The target is a DUF5329 domain-containing protein from Burkholderiales, with the sequence: MFRRNFLVSMTSLLALGAARAAPAAHEQTRIEKLIRFVETQKDMKFVRNGTEYTCADAGRFLRGKLEAMGREVTTAREFIERIASKSSMSGQPYQVKFADGRTMLASQFLHEELKRLDSGATS

The starting binder is a nanobody (VHH), with the sequence: QLQLVESGGGLVQAGGSLRLSCTASGSTYEMGWFRQGPGKEREFVAVISRFSSTGYYVDSVKGRFTISRDNAKNTLYLQMNSLKSEDTAVYYCAAIRGYYDPYLYWGKGTRVTVSS

Backbone model:
């Protein structure tokens, strides 16, 4: 009796607990702000596996990757680290390239924006 | 379901050359090569997008290997020059079908053996 009820309860709970966790509403907002930050950088390129993408293409890419691979992403920091940092195919870091040709890691670029959001800078 | 079929593997002496091919059953956004040497984990070799004439390479093959593709034939190539014994591996074709589809499709592999 007890072992049968325990197994049913644990199985049901484990199945429900295995479902993808959603971010809290404020984290969803922060993730969306990061994606929009990338997609509005008109003079910047997003570099993935040696190919340069427009900011709009980068935004669409990040949304698509989050939808496909972000099942355990619950925070903006996790979004940067698990989705926006490196290629699933090559393992190589994403970069951003500015109009003057300078580059930096996409992860660093996004962490700096996240820090700005957390300091209360607005628009 | 995307199918990938590799060919062109074989036995070659160190310093020699081989050209691998991979034919996809449909269009792809990115295609690439991975390899798995004896007792090693599978490692990235090179990748190319359908919109680029140049590829991206792991450092150990830069200047020796050239990745290219023929989009009309859905075919990926790897020209391997100046082969070394450490290039001995099963070479796998990989592809991403859609522009933002992160799912990787894999071929069955083709064996390359570089004898010294």
């Amino acid at each position: 009796m007890f072992r049968r009820n325990f197994l049913v309860s644990m199985t049901s709970l484990l199945a429900l607990g295995a479902a993808r966790a959603a971010p809290a509403a404020h984290e969803q907002t922060r993730i969306e702000k990061l994606i929009r930050f990338v997609e509005t950088q008109k003079d910047m390129k997003f570099v993935r596996n040696g190919t340069e993408y427009t900011c709009a293409d980068a935004g669409r890419f990040l949304r698509g990757k989050l939808e496909a691979m972000g099942r355990e992403v619950t925070t903006a920091r996790e979004f940067i680290e698990r989705i926006a940092s490196k290629s699933s195919m090559s393992g190589q870091p994403y970069q951003v390239k500015f109009a003057d040709g300078r580059t930096m890691l996409a992860s660093q670029f996004l962490h700096e924006e996240l820090k700005r959001l957390d300091s209360g800078a607005t628009s | 379901q995307l199918q990938l079929v590799e060919s062109g593997g074989g036995l070659v002496q160190a310093g020699g050359s081989l050209r691998l091919s991979c034919t996809a059953s449909g269009s792809t956004y990115e295609m690439g090569w991975f390899r798995q040497g004896p007792g090693k984990e599978r490692e990235f070799v090179a990748v190319i997008s359908r919109f680029s004439s140049t590829g991206y390479y792991v450092d150990s093959v830069k200047g020796r290997f050239t990745i290219s593709r023929d989009n009309a034939k859905n075919t990926l190539y790897l020209q391997m020059n100046s082969l070394k014994s450490e290039d001995t591996a099963v070479y796998y074709c990989a592809a991403i079908r859609g522009y933002y589809d992160p799912y990787l499709y894999w071929g069955k592999g083709t064996r390359v053996t570089v004898s010294s």

Residues are numbered sequentially along each chain, not by an antibody scheme. One side of the target site consists of strand residues Arg48, Thr51 and Tyr53, with a turn at Asn49 and Gly50. Nearby lie a helical surface running from Asp57 through Phe61 to Glu72, and a loop carrying Ser88, Met89, Ser90 and Gln92. All structures and outcomes described here are computed predictions, and none has been tested in the laboratory.

In the starting complex, binder residues Glu30, Phe34, Val47, Ile96 and Leu104 gather around target Met89, and Glu30 also forms a salt bridge with target Arg48. The binder's third hypervariable loop, CDR3, lays Tyr99, Tyr100 and Pro102 along the helical surface. Each candidate is made from, and compared with, the best design so far, called the reference.

The first candidate carries Tyr99Phe and is expected to enhance affinity greatly. Tyr99 rests against target Tyr53 and Asp57 and makes a hydrogen bond to the latter. Phenylalanine gives up that bond but keeps both neighbors, reaches target Phe61 and gains a backbone hydrogen bond to target Arg48. Elsewhere, binder Ala94 meets target Met89, and binder Leu104 meets target Ser88. Without a hydroxyl to satisfy, the ring probably settles more easily between the two target aromatics. This candidate becomes the reference.

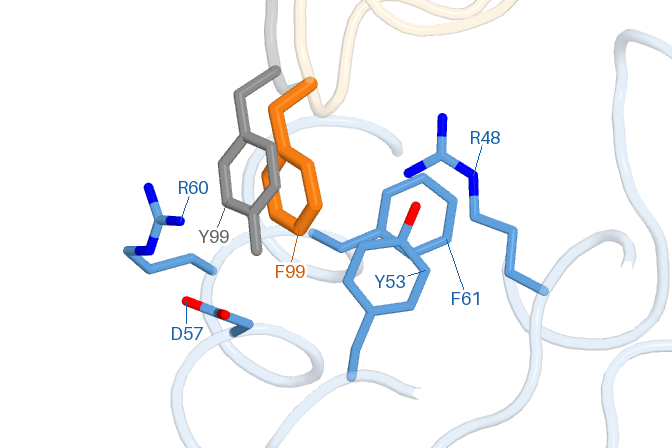
Tyr99Phe is shown with the old side chain in gray, the new one in orange, and target Arg48, Tyr53, Asp57, Arg60 and Phe61 in blue. In every panel, a dashed line is a polar contact in that particular model; the discussion ignores those that don't recur across predictions.

Ser52Leu and Leu104His, made together, are expected to reduce affinity sharply. In the reference, Ser52 only grazes target Thr51, while Leu104 lies against target Ser88 and Met89. The candidate cannot be placed reliably on the target, so its contacts are unknown. A polar histidine may suit the methionine poorly, or the larger leucine may crowd the strand, but the two effects cannot be separated. Neither edit is kept.

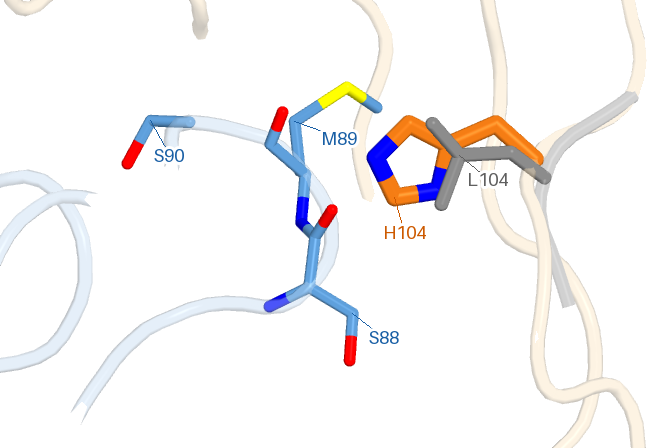
Leu104His is shown near target Ser88, Met89 and Ser90, with the candidate laid onto the earlier design's pose.

With Tyr29Asp, in the first hypervariable loop, affinity is expected to rise. Although Tyr29 touches the target in the starting complex, it has no stable partner in the current reference. Aspartate forms a salt bridge with target Arg48, placing a second negative charge beside that arginine, which plausibly accounts for the gain. Binder Glu30 and Phe99 also close against the arginine, and binder Pro102 gains a backbone hydrogen bond to target Ser88, though Ala94 loses its contact. Asp29 is carried forward.

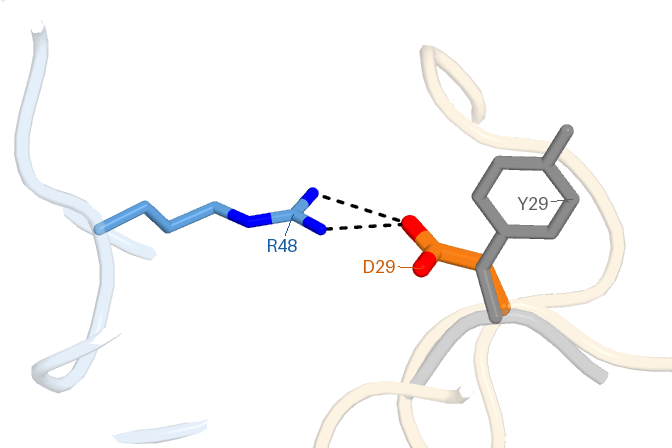
Tyr29Asp is shown beside target Arg48.

The next edit, Tyr56Lys, is expected to reduce affinity substantially. Tyr56 spans target Asn49 and Gln92 and hydrogen bonds to the glutamine, whereas lysine retains only the asparagine contact. Binder Pro102 also loses its hold on target Met69 and Ser88. A broad, rigid ring seems better able to cover these two neutral amides than a flexible, charged chain. Tyr56 stays.

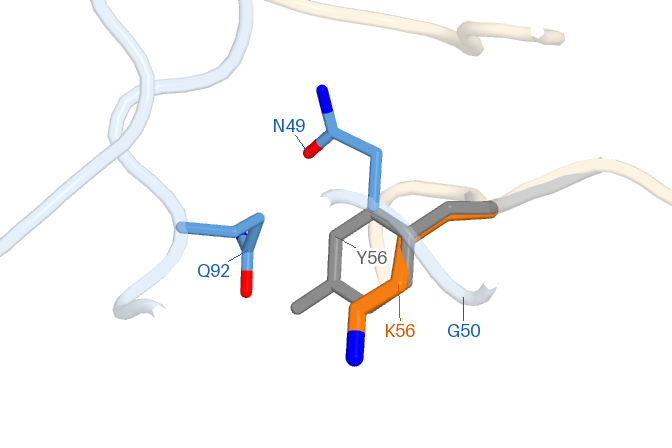
Tyr56Lys is shown with target Asn49, Gly50 and Gln92, with the old binder laid onto the new pose.

A large loss of affinity is predicted for Glu30Tyr. Glu30 lies against target Arg48, pairs with its charge and hydrogen bonds to target Asn49. With tyrosine in its place, no dependable arrangement of the complex emerges. The likely reason is that a bulky, neutral ring cannot replace a carboxylate serving two polar partners. The reference is unchanged.

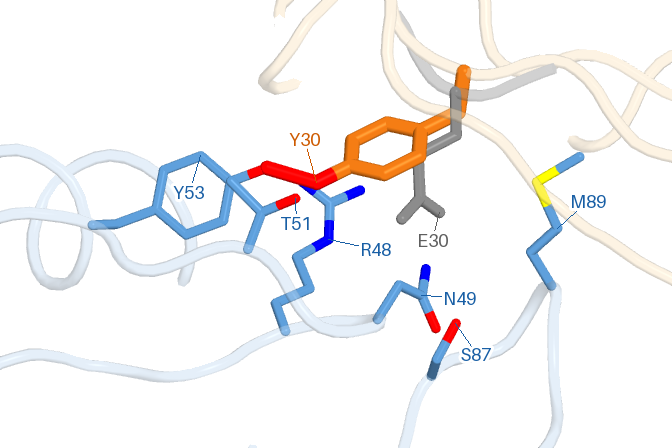
Glu30Tyr is shown among target Arg48, Asn49, Thr51, Tyr53, Ser87 and Met89.

Asp29Glu is expected to reduce affinity greatly. The charge is the same, but the side chain is one methylene longer, and the salt bridge to target Arg48 disappears with no lasting contact in its place. The backbone bond between binder Pro102 and target Ser88 goes too, and new contacts from binder Ser49 and Ala94 do not compensate. Negative charge alone is apparently insufficient here, since it must also be positioned to meet its partner. Asp29 is retained.

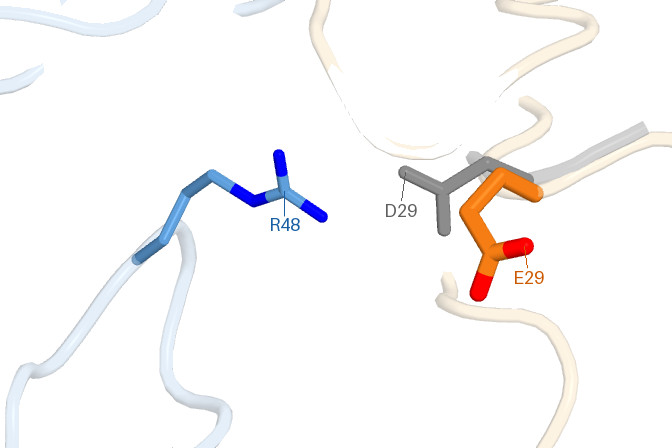
Asp29Glu is shown next to target Arg48.

Ser52Gly leaves the expected affinity about the same. The serine makes only glancing contact with target Thr51, and glycine makes none that persists, while binder Tyr100 picks up a contact with target Lys65. The side chain at position 52 thus appears to contribute little. With no clear gain, the edit is set aside.

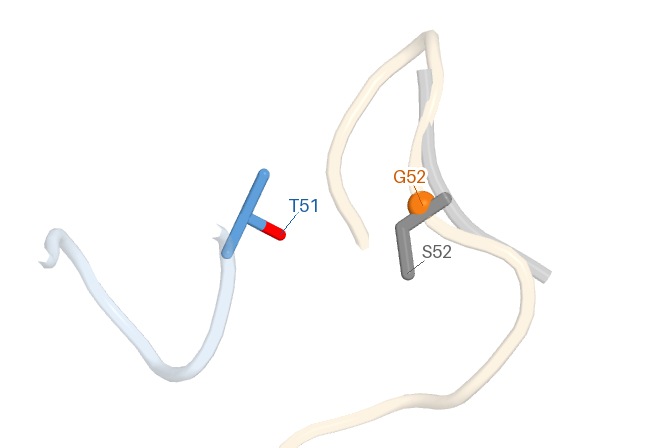
Ser52Gly is shown beside target Thr51.

The candidate bearing Ser49Met is expected to have much lower affinity. Serine scarcely reaches target Thr51 and Tyr53, whereas methionine presses against both. However, binder Glu30 and Phe99 lose their packing against target Arg48, and Phe99 also loses its backbone hydrogen bond to that residue. The added bulk seems to win local contact by disturbing more valuable interactions nearby. Ser49 stays.

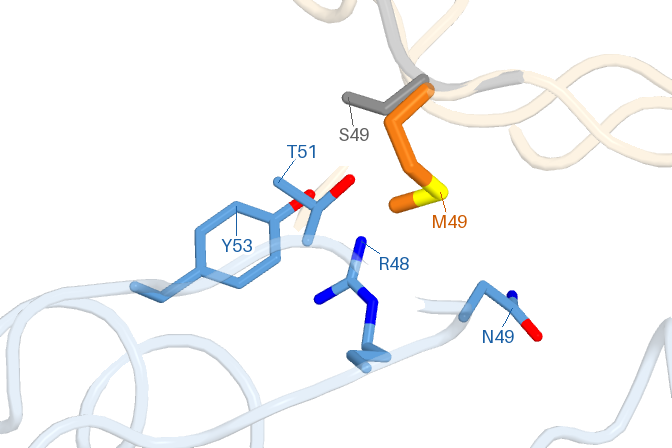
Ser49Met is shown with target Arg48, Asn49, Thr51 and Tyr53.

Phe99Pro is expected to reduce affinity. Phe99 contacts target Arg48, Tyr53, Asp57 and Phe61, linking the strand and helical parts of the site. Proline merely brushes target Arg60 and Phe61, and the backbone bond to the arginine is lost. Its small ring cannot fill the same space, and it both constrains the main chain and lacks an amide hydrogen, any of which may contribute. The reference keeps Phe99.

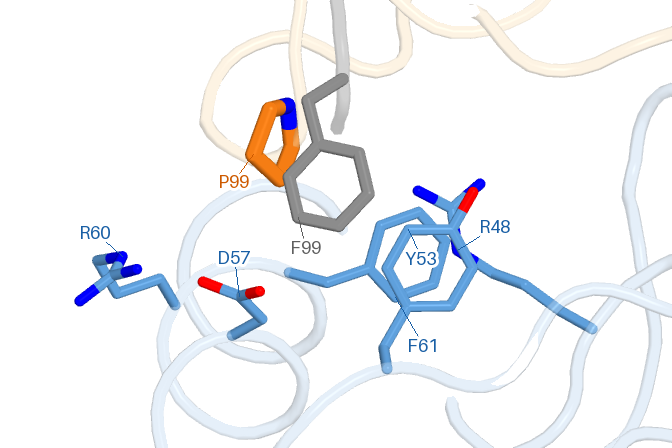
Phe99Pro is shown among target Arg48, Tyr53, Asp57, Arg60 and Phe61.

The paired edits Phe51Gly and Tyr100Ser are expected to enhance affinity. Phe51 only skims target Tyr53, so little contact is sacrificed to glycine. Tyr100 lies on target Phe61 and Gly64, while serine keeps the Gly64 contact and hydrogen bonds to the backbone of Phe61. Binder Ser49 also gains a hydrogen bond to target Thr51. A glycine in a helix leaves the nearby main chain exposed, which may suit a short hydroxyl side chain, but this candidate alone cannot assign the gain to either edit. Both enter the reference.

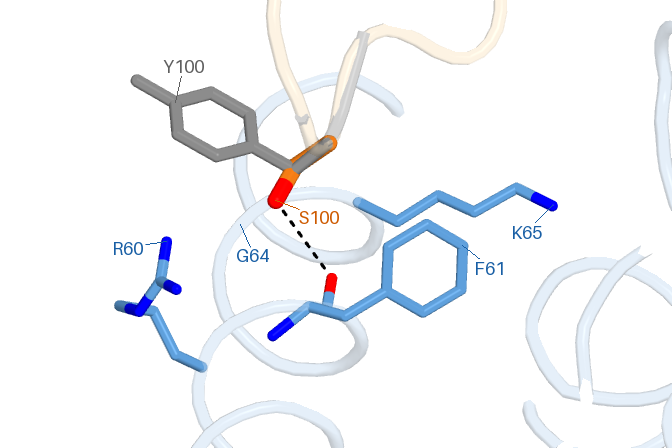
Tyr100Ser is shown against target Arg60, Phe61, Gly64 and Lys65.

Asp29Tyr, which restores the starting residue, is predicted to enhance affinity. The salt bridge to target Arg48 gives way to a hydrogen bond with target Tyr53. Binder Ser100 adds packing against target Phe61 and Lys65, and binder Tyr56 reaches target Gly50, although the hydrogen bonds from binder Ser49 and Tyr56 are lost. Aspartate is favored over tyrosine when the binder has Phe51 and Tyr100, so removing those rings probably changes how position 29 meets the target. A preference found in one background need not hold in another. Tyr29 is carried forward.

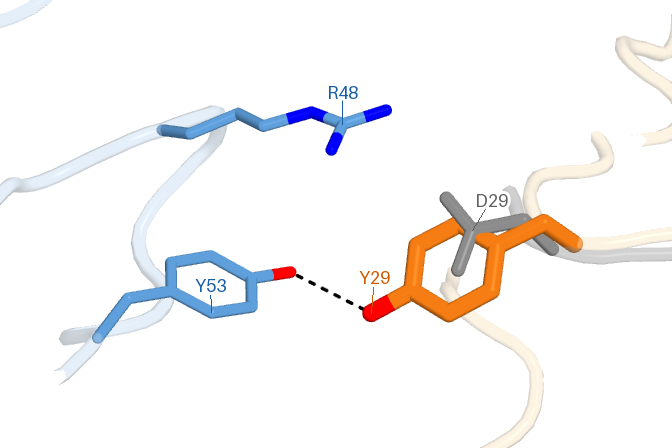
Asp29Tyr is shown with target Arg48 and Tyr53.

For Ser100Asn, a steep fall in affinity is expected. Asparagine still touches target Phe61, Gly64 and Lys65, but it does not reproduce serine's hydrogen bond to the Phe61 backbone. Because the other contacts persist, that bond is the likeliest explanation: the longer amide presumably puts its donor in an unsuitable position. The edit is dropped.

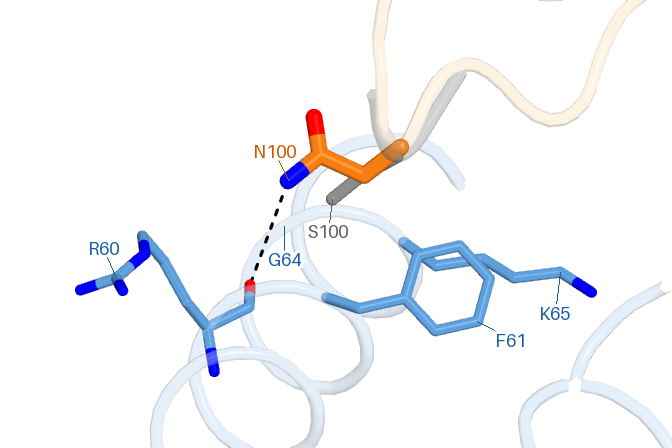
Ser100Asn is shown beside target Arg60, Phe61, Gly64 and Lys65.

Ser100Gly is expected to reduce affinity markedly. Removing the side chain eliminates the hydrogen bond and leaves only faint contact with target Phe61, Gly64 and Lys65. Binder Phe99 loses its backbone bond to target Arg48, and binder Tyr103 shifts its hydrogen bond from target Glu72 to the backbone of target Ala68. Small size alone therefore seems insufficient, and glycine may also loosen the loop. Ser100 remains.

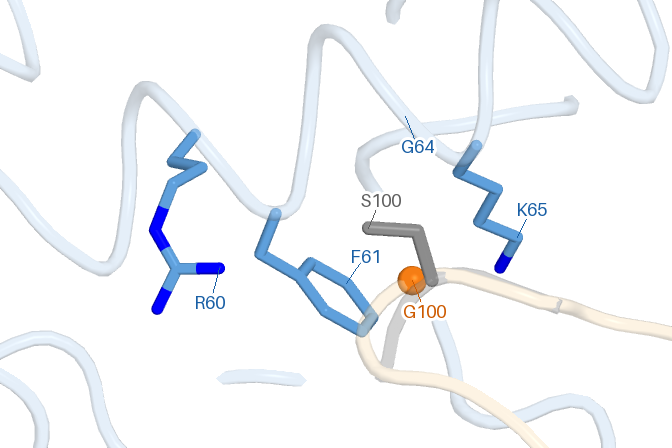
Ser100Gly is shown with target Arg60, Phe61, Gly64 and Lys65.

With Pro102Phe, predicted affinity drops far below that of the reference. Proline sits against target Lys65, Ala68 and Met69 and makes a backbone hydrogen bond to target Ser88. Phenylalanine loses that bond and spreads onto target Phe61 and Gly64, where binder Ser100 loses both its packing and its hydrogen bond. The large ring appears to take space that its neighbor uses to better effect. Pro102 is kept.

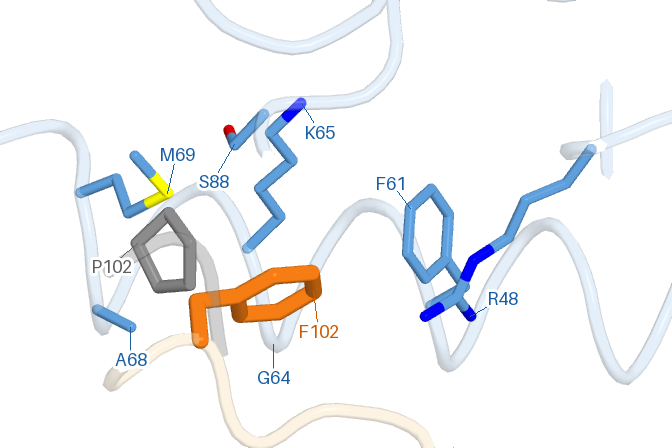
Pro102Phe is shown among target Arg48, Phe61, Gly64, Lys65, Ala68, Met69 and Ser88.

Ser100Tyr, a return to the starting residue, is expected to reduce affinity greatly. Tyrosine covers target Phe61 and Gly64 but lacks serine's bond to the helix backbone and its contact with target Lys65. Binder Tyr103 also loses its bond to target Glu72. Since Gly51 is still present, this comparison isolates position 100 and shows that serine is favored in the current background. The separate effect of Gly51 remains unknown, and the reference stands.

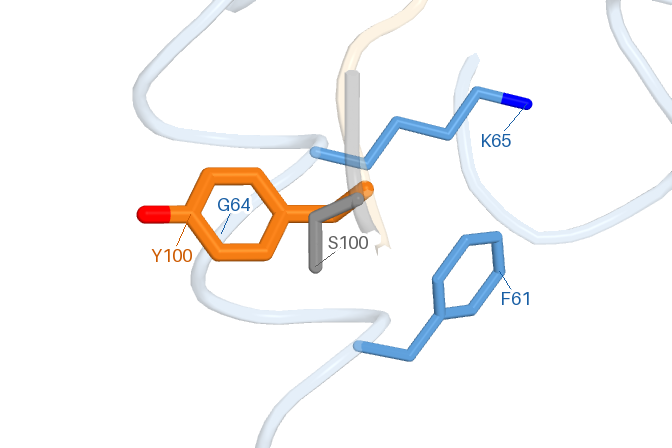
Ser100Tyr is shown near target Phe61, Gly64 and Lys65, with the old binder laid onto the new pose.

Lower affinity is expected from Tyr103Leu. The tyrosine hydrogen bonds to target Glu72, whereas leucine has no side-chain donor and finds no steady partner. The backbone bond from binder Pro102 to target Ser88 also disappears, suggesting that Tyr103 helps position this stretch of CDR3. The edit is not adopted.

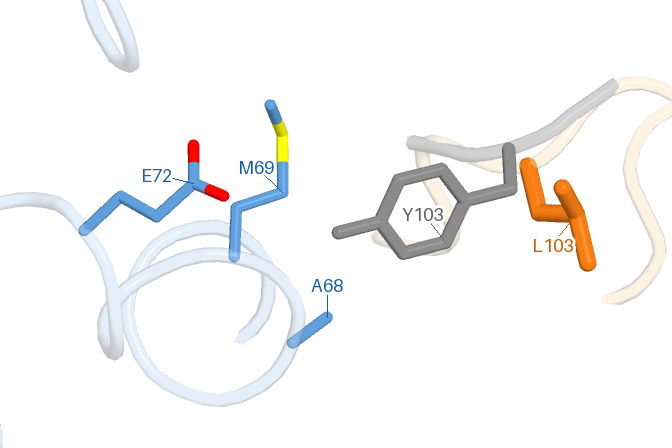
Tyr103Leu is shown beside target Ala68, Met69 and Glu72.

The best design overall carries Phe51Gly, Tyr99Phe and Tyr100Ser, with position 29 back at tyrosine. Its interface is modelled with confidence, and its expected affinity is far higher than that of the starting binder. Its sequence is: QLQLVESGGGLVQAGGSLRLSCTASGSTYEMGWFRQGPGKEREFVAVISRGSSTGYYVDSVKGRFTISRDNAKNTLYLQMNSLKSEDTAVYYCAAIRGFSDPYLYWGKGTRVTVSS

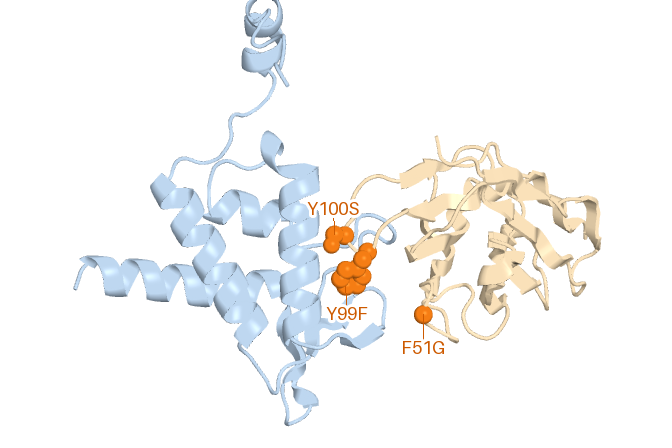
The final complex is shown with the target in pale blue, the binder in pale orange, and the side chains that differ from the start as orange spheres.

Against this target, the predictions favor a binder whose CDR3 fits the helical surface closely. Position 99 does best with a nonpolar aromatic ring against target Tyr53 and Phe61, and position 100 with a short hydroxyl that reaches the Phe61 backbone, a role that asparagine, glycine and tyrosine do not fill. A compact proline is favored at 102, and a tyrosine that bonds to target Glu72 at 103.

Beyond that segment, the favored binder keeps an acidic Glu30 facing target Arg48 and Asn49, and an aromatic Tyr56 across target Asn49 and Gln92. Its hydrophobic Phe34, Val47, Ala94 and Leu104 surround target Met89, although none of these is tested singly. The choice at position 29 depends on the rest of the binder. The predictions disfavor extra bulk at positions 49 and 102, where new contacts come at the expense of existing hydrogen bonds, and they disfavor giving up the polar groups at positions 30, 100 and 103.